# Design review: an antibody Fv against a MutS-like domain protein

The target was a DNA mismatch repair protein MutS-like N-terminal domain-containing protein from Bacillota, possibly a single domain of it: MSKLLIQYEELKKKNSKKIYIFKVGIFYNILNEDARLVSKEIGLKLTDLSPELIKCGFPLSALEKYTNLLSEHHIEFEVVSNPASSPQNTSYDNIIKEIQGLDLNNTTCKEAFDILYNIQQKIKNIQ

The starting antibody Fv had these variable domains: VH: QVQLKESGPGLVAPSQSLSITCTVSGFSLTDRGVHWVRQPPGKGLEWLGIIFMMGDEEYDSALMSRLSISKDNSKSQVFLKMNSLQSTDTAMYYCASTIGDFEDGLAYWGQGTLVTVSA VL: DVLMTQTPLSLPVSLGDQASISCRSSQILVDGDEFNGFEWYLQKPGQSPKLLIYKVSSRFSGVPDRFSGSGSGTDFTLKISGVEAEDLGVYYCFQSMYMPLTFGGGTQLEIK

Structure prediction before any mutation:
């Protein structure tokens, strides 16, 4: 994902010696050159997600196991606490786009109420 | 070519343990994870757990105290163990694998094995 | 746990009709282009479930192009253009973004 890759590249510019670990879905993910290093050193399988993105990773519940392995191999790491591609932020952007795309001139009162109710429920599920 | 087959005990008494073996072919257990899913008669699908290709495990939160998943990569077998069985554990039990190296869709399913928990 | 709510519970159709099945999640599931843990399955009576759609909209090998998936955030839809007899059965949505992984309650597609 492009936002996550941008954050990864910014972090590597600040400190290229660390590897960076991102929580996405049910995995902790390690990207690109960090993924190549970790795969080589501790044997996690590389996956090609796109032409610009390869990754390796491990399940959320295995964090202690794999961070201990990284330490044993003298690999400095950081678990990124606020990934750029937060589901919450993406969800608000999608809601804003939905509102911006409404054609109120061609929307009945009932349709408008149903739309607003649905939007309210989406925001409630984010929070 | 990918195939999975469950083999289980059929009938089990309450409070006893369940053991089911999933035998796979057409892929290596070091390349793909295997999920366990059950379906009580006349009811919906219920995800139970997964063993990942690297050997780590995750379980349904409500059942995790009673479940254990393990595997033997060299025998191409995945094992499900469930303790303290009750009649509500009566279900068809399936093992399933993903499309490929990605963490994606449960593309290949076994035929299932029915486990009945009855006195 | 992520609750997956399918509507309708039962969908009677005539052969050749378009069918639409909705699935709503209690949490946001789509997080960028590469990590879309949402799928649709069909289970015919007496059979194992079969994968239809993965990553929201990708058809699995051998699935006819009359099946299409769409959605984002919390709202997902499976559409079947021109329903055939072989399409009858129970449809399940499934999410793999959050542990534990969860199925929807199912939608029975049946003849009117």
């Amino acid at each position: 994902m492009s936002k996550l890759l941008i954050q990864y590249e910014e972090l590597k510019k600040k400190n290229s010696k660390k590897i960076y670990i991102f929580k996405v879905g049910i995995f902790y993910n390690i990207l690109n050159e960090d993924a190549r290093l970790v795969s080589k050193e501790i044997g996690l399988k590389l996956t090609d997600l796109s032409p610009e993105l390869i990754k390796c990773g491990f399940p959320l519940s295995a964090l202690e196991k794999y961070t201990n392995l990284l330490s044993e191999h003298h690999i400095e790491f950081e678990v990124v606490s606020n990934p750029a591609s937060s589901p919450q932020n993406t969800s608000y952007d999608n809601i804003i786009k939905e509102i911006q795309g409404l054609d109120l001139n061609n929307t009945t009162c009932k349709e408008a109420f149903d739309i607003l109710y649905n939007i309210q429920q989406k925001i409630k599920n984010i929070q | 070519q990918v195939q999975l087959k469950e083999s289980g005990p059929g009938l089990v008494a309450p409070s006893q343990s369940l053991s089911i073996t999933c035998t796979v072919s057409g892929f290596s257990l070091t390349d793909r994870g295997v999920h366990w899913v059950r379906q009580p008669p006349g009811k919906g699908l219920e995800w139970l757990g997964i063993i990942f290709m690297m050997g780590d495990e995750e379980y349904d939160s409500a059942l995790m105290s009673r479940l254990s998943i393990s595997k033997d990569n060299s025998k191409s077998q995945v094992f499900l163990k469930m303790n303290s069985l009750q009649s509500t554990d009566t279900a068809m039990y399936y093992c399933a694998s993903t499309i490929g190296d990605f963490e994606d869709g449960l593309a290949y399913w076994g035929q299932g094995t029915l486990v009945t928990v009855s006195a | 746990d992520v609750l997956m709510t399918q509507t309708p519970l039962s969908l009677p159709v005539s052969l050749g009709d378009q069918a639409s099945i909705s699935c709503r999640s209690s949490q946001i599931l789509v997080d960028g282009d590469e990590f879309n843990g949402f799928e649709w399955y069909l289970q015919k009576p007496g059979q194992s479930p079969k994968l239809l759609i993965y990553k929201v909209s990708s058809r699995f090998s051998g699935v006819p192009d009359r099946f299409s998936g769409s959605g984002s955030g919390t709202d997902f839809t499976l559409k079947i253009s021109g329903v055939e007899a072989e399409d009858l059965g129970v449809y399940y949505c499934f999410q793999s973004m959050y542990m534990p992984l969860t199925f929807g309650g199912g939608t029975q597609l049946e003849i009117k």

Binder residues are labelled HC (heavy chain) or LC (light chain) and numbered sequentially along each chain, not by an antibody scheme. Unlabelled residues belong to the target. All structures and effects were computed, and none was confirmed by experiment.

The site had a hydrophobic patch at Ile26, Phe27 and Pro59, covered by HC Phe52 of CDR-H2. Around it, HC acids paired with Lys45 in a loop and Lys65 in a helix, while the LC lay against Val24, Gly25 and Ile26. The starting Fv was the first running best.

## Design 1: HC D31W/D56N

HC Asp31 (CDR-H1) formed a salt bridge with Lys45, and HC Asp56 (CDR-H2) formed one with Lys65. The variant was predicted to bind far more weakly than the running best and was dropped. It could not be placed reliably on the target. Losing both charge pairs may have been too much for this interface, but neither mutation could be blamed alone.

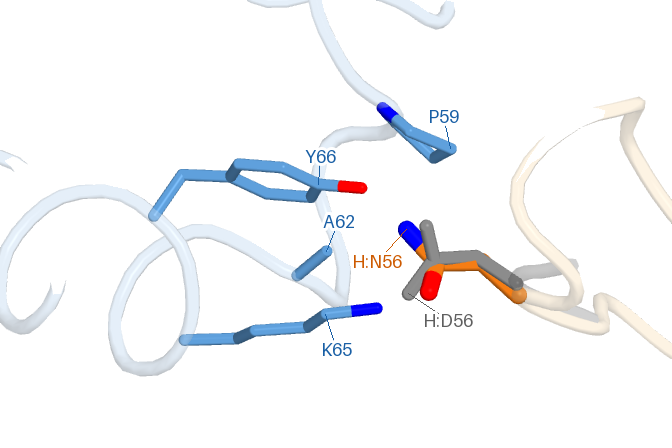
HC D56N laid onto the earlier pose near Pro59, Lys65 and Tyr66, with the old side chain gray, the new one orange and target residues blue. In every panel, a dashed line is a polar contact in that particular model; only those that persist from model to model count as bonds in the text.

## Design 2: HC M54V/LC E34R

HC Met54 (CDR-H2) rested on Pro59, while LC Glu34 (CDR-L1) had no consistent partner. In predicted binding, the pair was a large step backward and was discarded. No dependable pose emerged, so the cause stayed uncertain. Valine may have been too short to cover Pro59, or arginine unwelcome on a lysine-rich target.

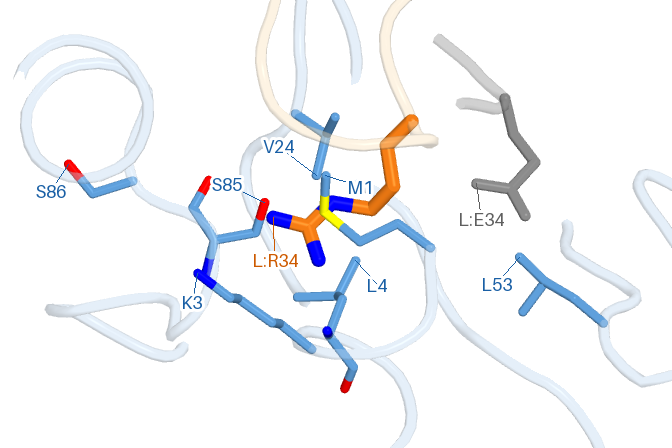
LC E34R laid onto the earlier pose near Lys3, Leu4 and Val24.

## Design 3: HC D56F/LC F35N

HC Asp56 paired with Lys65, and LC Phe35 (CDR-L1) leaned on Val24. The modelled interface was far less stable after these mutations, and the starting Fv remained the running best. The binding geometry was unresolved. Giving up a salt bridge and a hydrophobic contact together was a plausible cause.

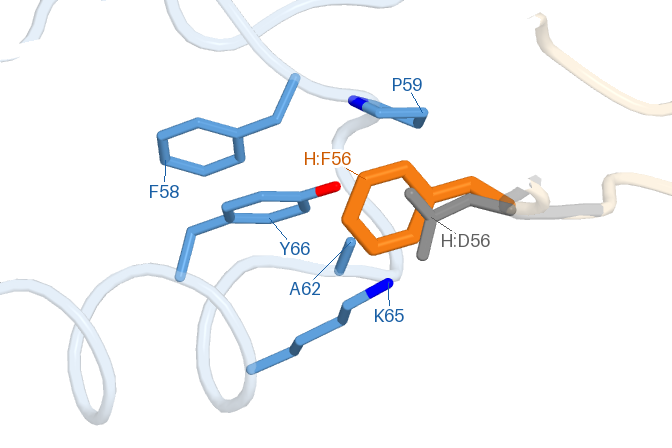
HC D56F laid onto the earlier pose near Phe58, Pro59 and Lys65.

## Design 4: HC F102Y

HC Phe102 (CDR-H3) lay against Leu49. With tyrosine in place, the target was predicted to be engaged better, and this design became the running best. The ring now sat against Phe27, Thr47, Lys55, Cys56 and Gly57, and the residue hydrogen-bonded to the backbone of Lys45 and Gly57. The added hydroxyl probably let it satisfy backbone groups while still packing against the strands.

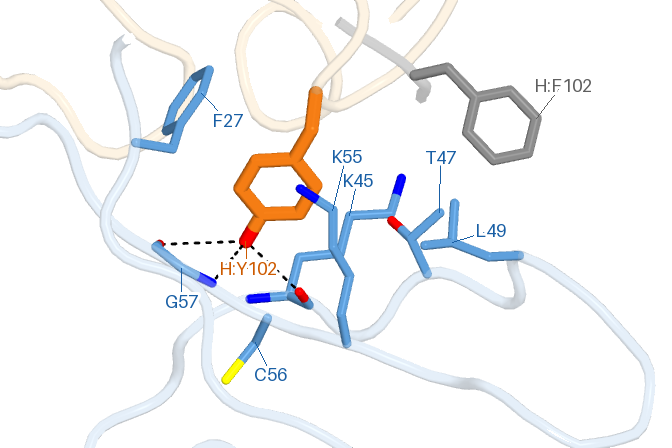
HC F102Y with Phe27, Lys45, Thr47, Leu49 and Gly57.

## Design 5: LC S96D

LC Ser96 (CDR-L3) only grazed Ile26. The variant was expected to bind much more weakly than the running best and was not kept. Aspartate also just brushed Ile26, and the pose moved. The contacts did not explain the loss, though a charge beside a hydrophobic residue could have been costly to bury or disturbed the CDR.

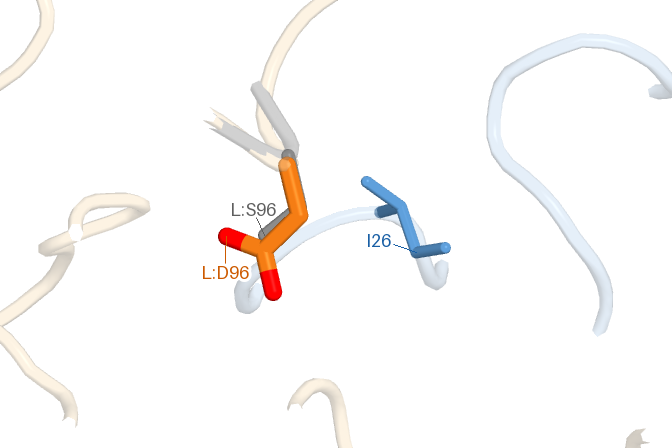
LC S96D beside Ile26, with the old binder laid onto the new pose.

## Design 6: HC M53W/LC G32Y

HC Met53 (CDR-H2) had slight contact with Lys45, and LC Gly32 (CDR-L1) had no steady partner. In predicted binding, the pair was an improvement, and both mutations were carried forward.

HC Trp53 covered Leu44 and Lys45, while LC Tyr32 reached Leu4 and Val24. In the shifted pose, HC Asp56 gained contact with Pro59 and HC Glu58 bonded to the Ser61 backbone, but HC Asp101 lost its salt bridge to Lys45 and hydrogen bond to Thr47. The rings likely buried enough new surface to outweigh those losses, although their separate shares were unknown.

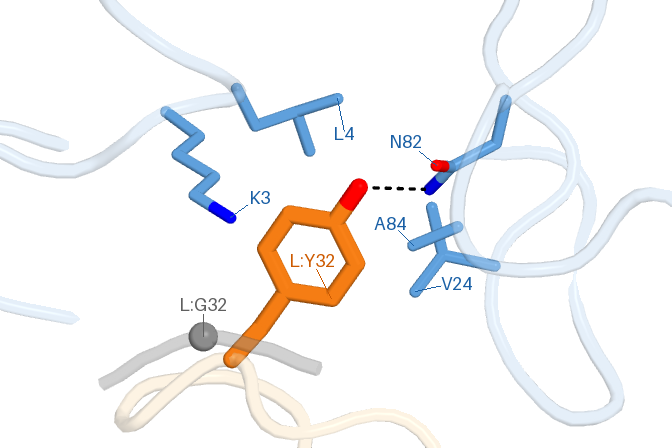
LC G32Y near Lys3, Leu4 and Val24, with the old binder laid onto the new pose.

## Design 7: HC D56S

HC Asp56 now touched Pro59, paired with Lys65 and hydrogen-bonded to Tyr66. The modelled interface was about as stable with serine, so the running best stood. Serine only skimmed Ser61 and Ala62. The binder resettled, moving HC Trp53 from Leu44 and Lys45 onto Phe27, Phe58 and Pro59, which may have compensated. The Lys65 salt bridge appeared dispensable in this background.

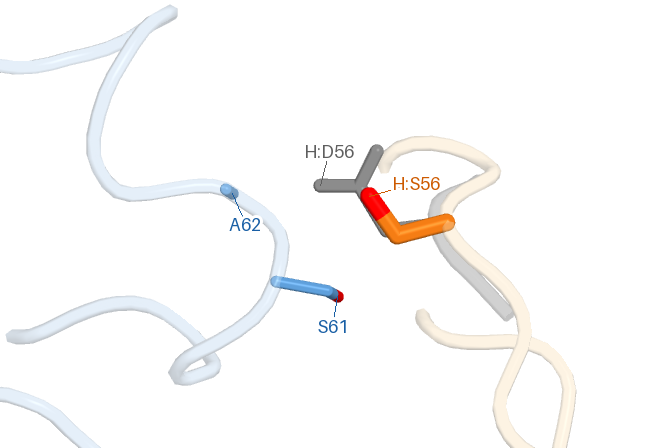
HC D56S near Ser61 and Ala62, with the old binder laid onto the new pose.

## Design 8: HC D101I/LC M97R/M99L

HC Asp101 (CDR-H3) lay against Lys45 without a salt bridge. In CDR-L3, LC Met97 rested on Gly25 and LC Met99 on Ile26. With all three mutations, the target was predicted to be engaged better, making this the new running best.

HC Ile101 kept the Lys45 contact and LC Leu99 stayed on Ile26, while LC Arg97 only brushed Gly25 and Ile26. The pose shifted, bringing LC Glu34 to Ser2 and LC Phe35 to Gly25, and taking LC Tyr32 off Leu4 and Val24. Isoleucine may have suited the lysine's hydrocarbon stem better than an unpaired acid did, but no mutation was tested alone.

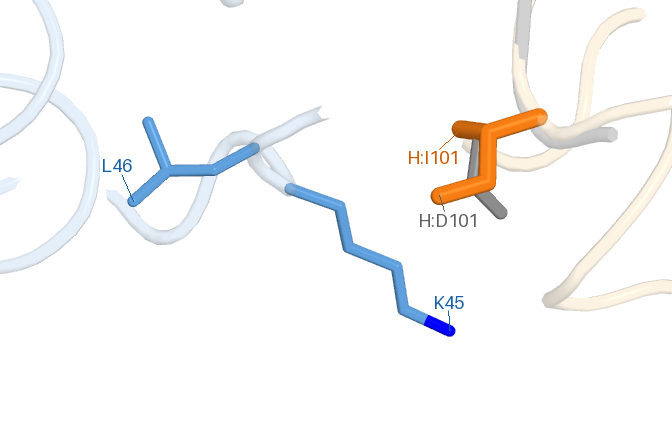
HC D101I beside Lys45 and Leu46.

## Design 9: HC W53E/E57S/Y102N

HC Trp53 covered Leu44 and Lys45, and HC Glu57 (CDR-H2) bonded to Ser61 through its backbone. HC Tyr102 lay on the strands around Phe27 and Gly57. Predicted binding was far weaker, and the running best was retained.

HC Glu53 found no lasting partner, HC Ser57 grazed Ser61, and HC Asn102 hardly reached Phe27 and Lys55. As the pose moved, HC Asp56 and HC Glu58 also lost hydrogen bonds. Replacing two aromatic rings with polar groups at once probably removed too much packing.

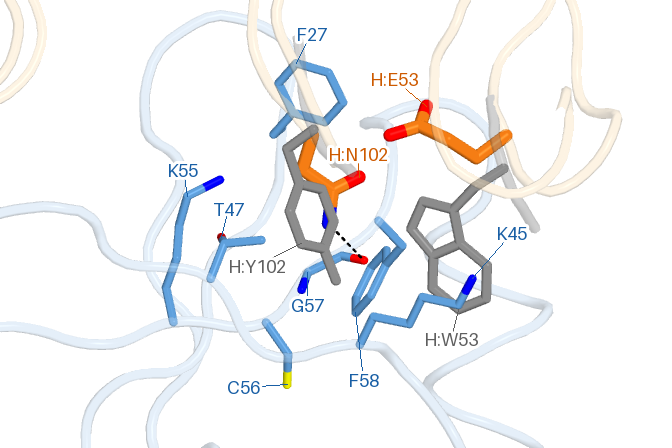
HC W53E/Y102N with Phe27, Lys45, Thr47 and Gly57.

## Design 10: HC Y102T

HC Tyr102 contacted Phe27, Thr47, Cys56 and Gly57 and bonded to the target backbone. In predicted binding, threonine was neither a gain nor a loss, and tyrosine was kept. Threonine made only light contact with Thr47, but the shifted pose put HC Ile101 on Thr47 and returned LC Tyr32 to Leu4 and Val24. These contacts may have made up the difference. The tyrosine that helped earlier was apparently replaceable in this more developed interface.

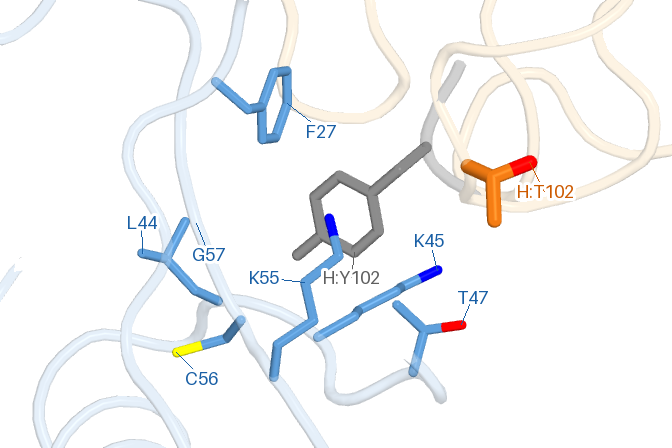
HC Y102T with Phe27, Lys45, Thr47 and Gly57.

## Design 11: LC Y98S/L99I

In CDR-L3, LC Tyr98 skimmed Ile26 and LC Leu99 packed against it. The modelled interface was as stable as before, and the mutations were not adopted. Both replacements kept the same kind of contact, suggesting that the ring added little and either aliphatic isomer would serve. LC Tyr32 gained Leu4, Gln7 and Val24, while the LC contacts with Ser2 and, through LC Phe35, Gly25 lapsed.

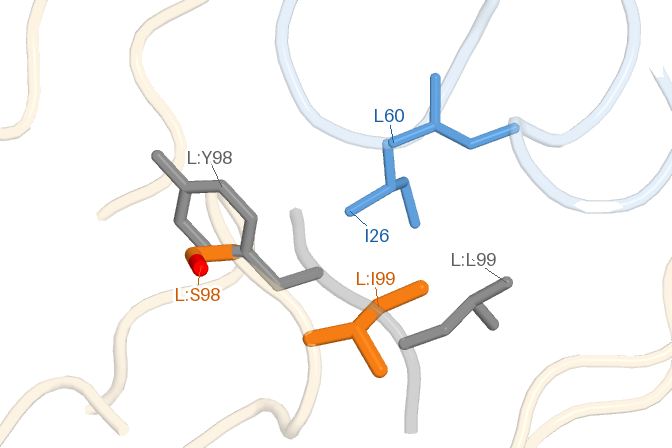
LC Y98S/L99I near Ile26 and Leu60.

## Design 12: HC T30S/LC R97N

HC Thr30 (CDR-H1) bonded to Lys45 through its backbone, and LC Arg97 lightly touched Gly25 and Ile26. With the pair in place, the target was predicted to be engaged equally well, leaving the running best unchanged. Both contacts survived, probably because neither depended much on the side chain. In the shifted pose, LC Phe35 exchanged Gly25 for Leu4, Asn29 and Leu49.

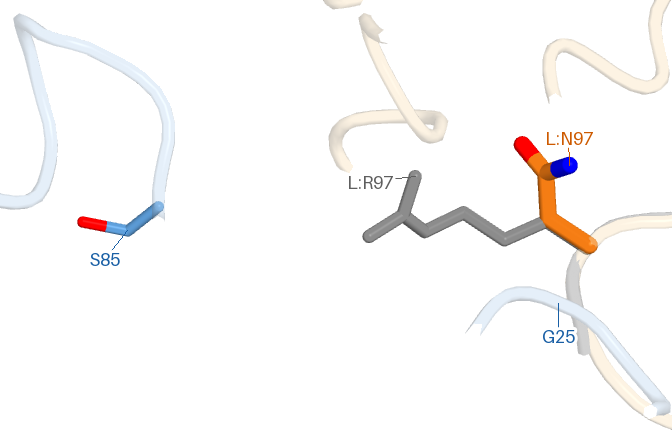
LC R97N near Gly25 and Ser85.

## Design 13: LC E34Y/F35L

LC Glu34 hydrogen-bonded to Ser2, and LC Phe35 covered Val24 and Gly25. Expected binding was on par with the running best, which stayed. LC Tyr34 took over Val24, LC Leu35 had no regular partner, and LC Arg97 bonded to the Ser85 backbone. One ring seemed able to stand in for its neighbour.

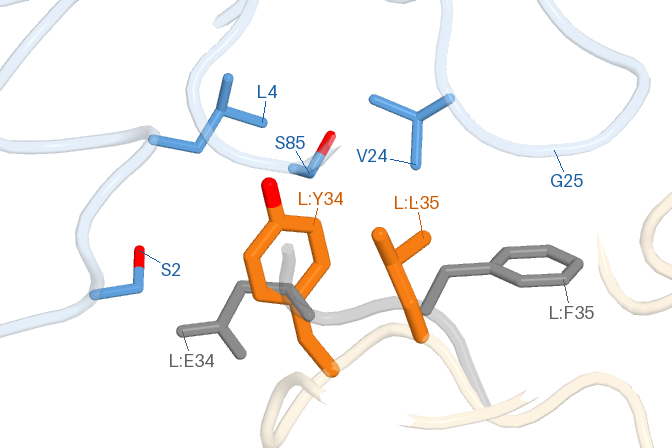
LC E34Y/F35L with Ser2, Val24 and Gly25.

## Design 14: HC D31W/E57H

HC Asp31 still paired with Lys45, and the HC Glu57 backbone bonded to Ser61. In predicted binding, the pair made no real difference and was not taken up. HC His57 preserved the backbone bond. HC Trp31 lay against Lys45 in a shifted pose that cost HC Thr30 its bond there. Packing plausibly substituted for charge pairing, so D31W, also present in design 1, was tolerable in this background.

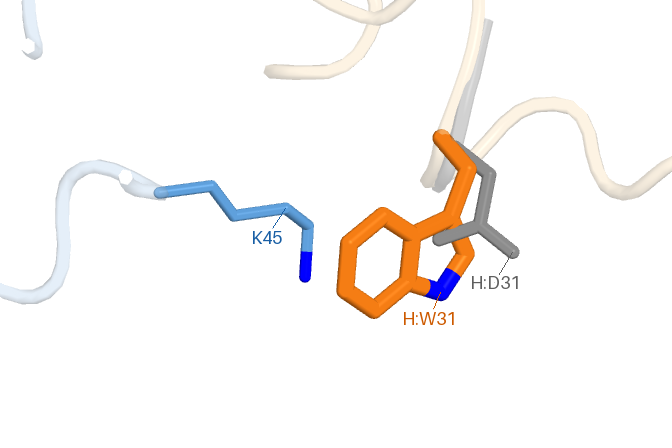
HC D31W beside Lys45.

## The best design and what the target wants

Design 8 was the best overall, carrying HC M53W/D101I/F102Y and LC G32Y/M97R/M99L. It was predicted to bind far better than the starting Fv, with a confidently modelled interface.

Its sequence was: VH: QVQLKESGPGLVAPSQSLSITCTVSGFSLTDRGVHWVRQPPGKGLEWLGIIFWMGDEEYDSALMSRLSISKDNSKSQVFLKMNSLQSTDTAMYYCASTIGIYEDGLAYWGQGTLVTVSA VL: DVLMTQTPLSLPVSLGDQASISCRSSQILVDYDEFNGFEWYLQKPGQSPKLLIYKVSSRFSGVPDRFSGSGSGTDFTLKISGVEAEDLGVYYCFQSRYLPLTFGGGTQLEIK

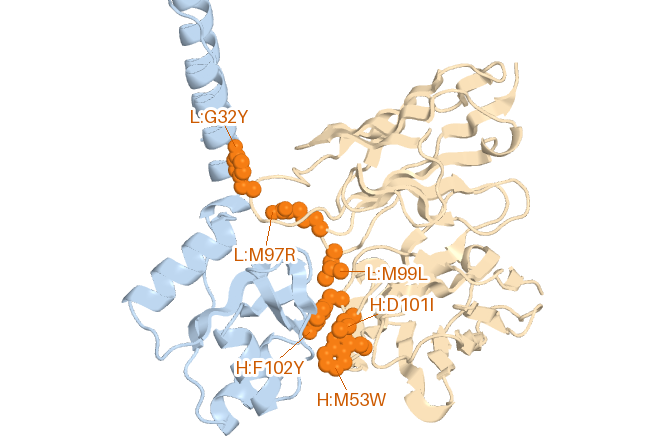
The whole final complex, with the target pale blue, the binder pale orange and side chains that differ from the start as orange spheres.

The predictions favored hydrophobic cover over Ile26, Phe27 and Pro59. HC Phe52 and HC Met54 supplied it, although the former was never varied, and leucine or isoleucine served at LC 99. Around Leu44 and Lys45, the best arrangement had tryptophan at HC 53 and isoleucine at HC 101. Tyrosine at HC 102 was the only gain traced to a single mutation, though threonine later matched it. Near Val24, an aromatic residue in CDR-L1 appeared useful, with some freedom in its position.

HC Glu58 and the backbone of HC 57 held Ser61 through hydrogen bonds. The salt bridges from HC 31 and HC 56 could each be given up in later backgrounds, and HC 30, HC 57, LC 97 and LC 98 accepted substitutions.

The predictions argued against aspartate at LC 96 and against making HC 53 and HC 102 small or polar together. They also disfavored removing two contacts at once from a sparse interface, and the pairing of HC M54V with LC E34R.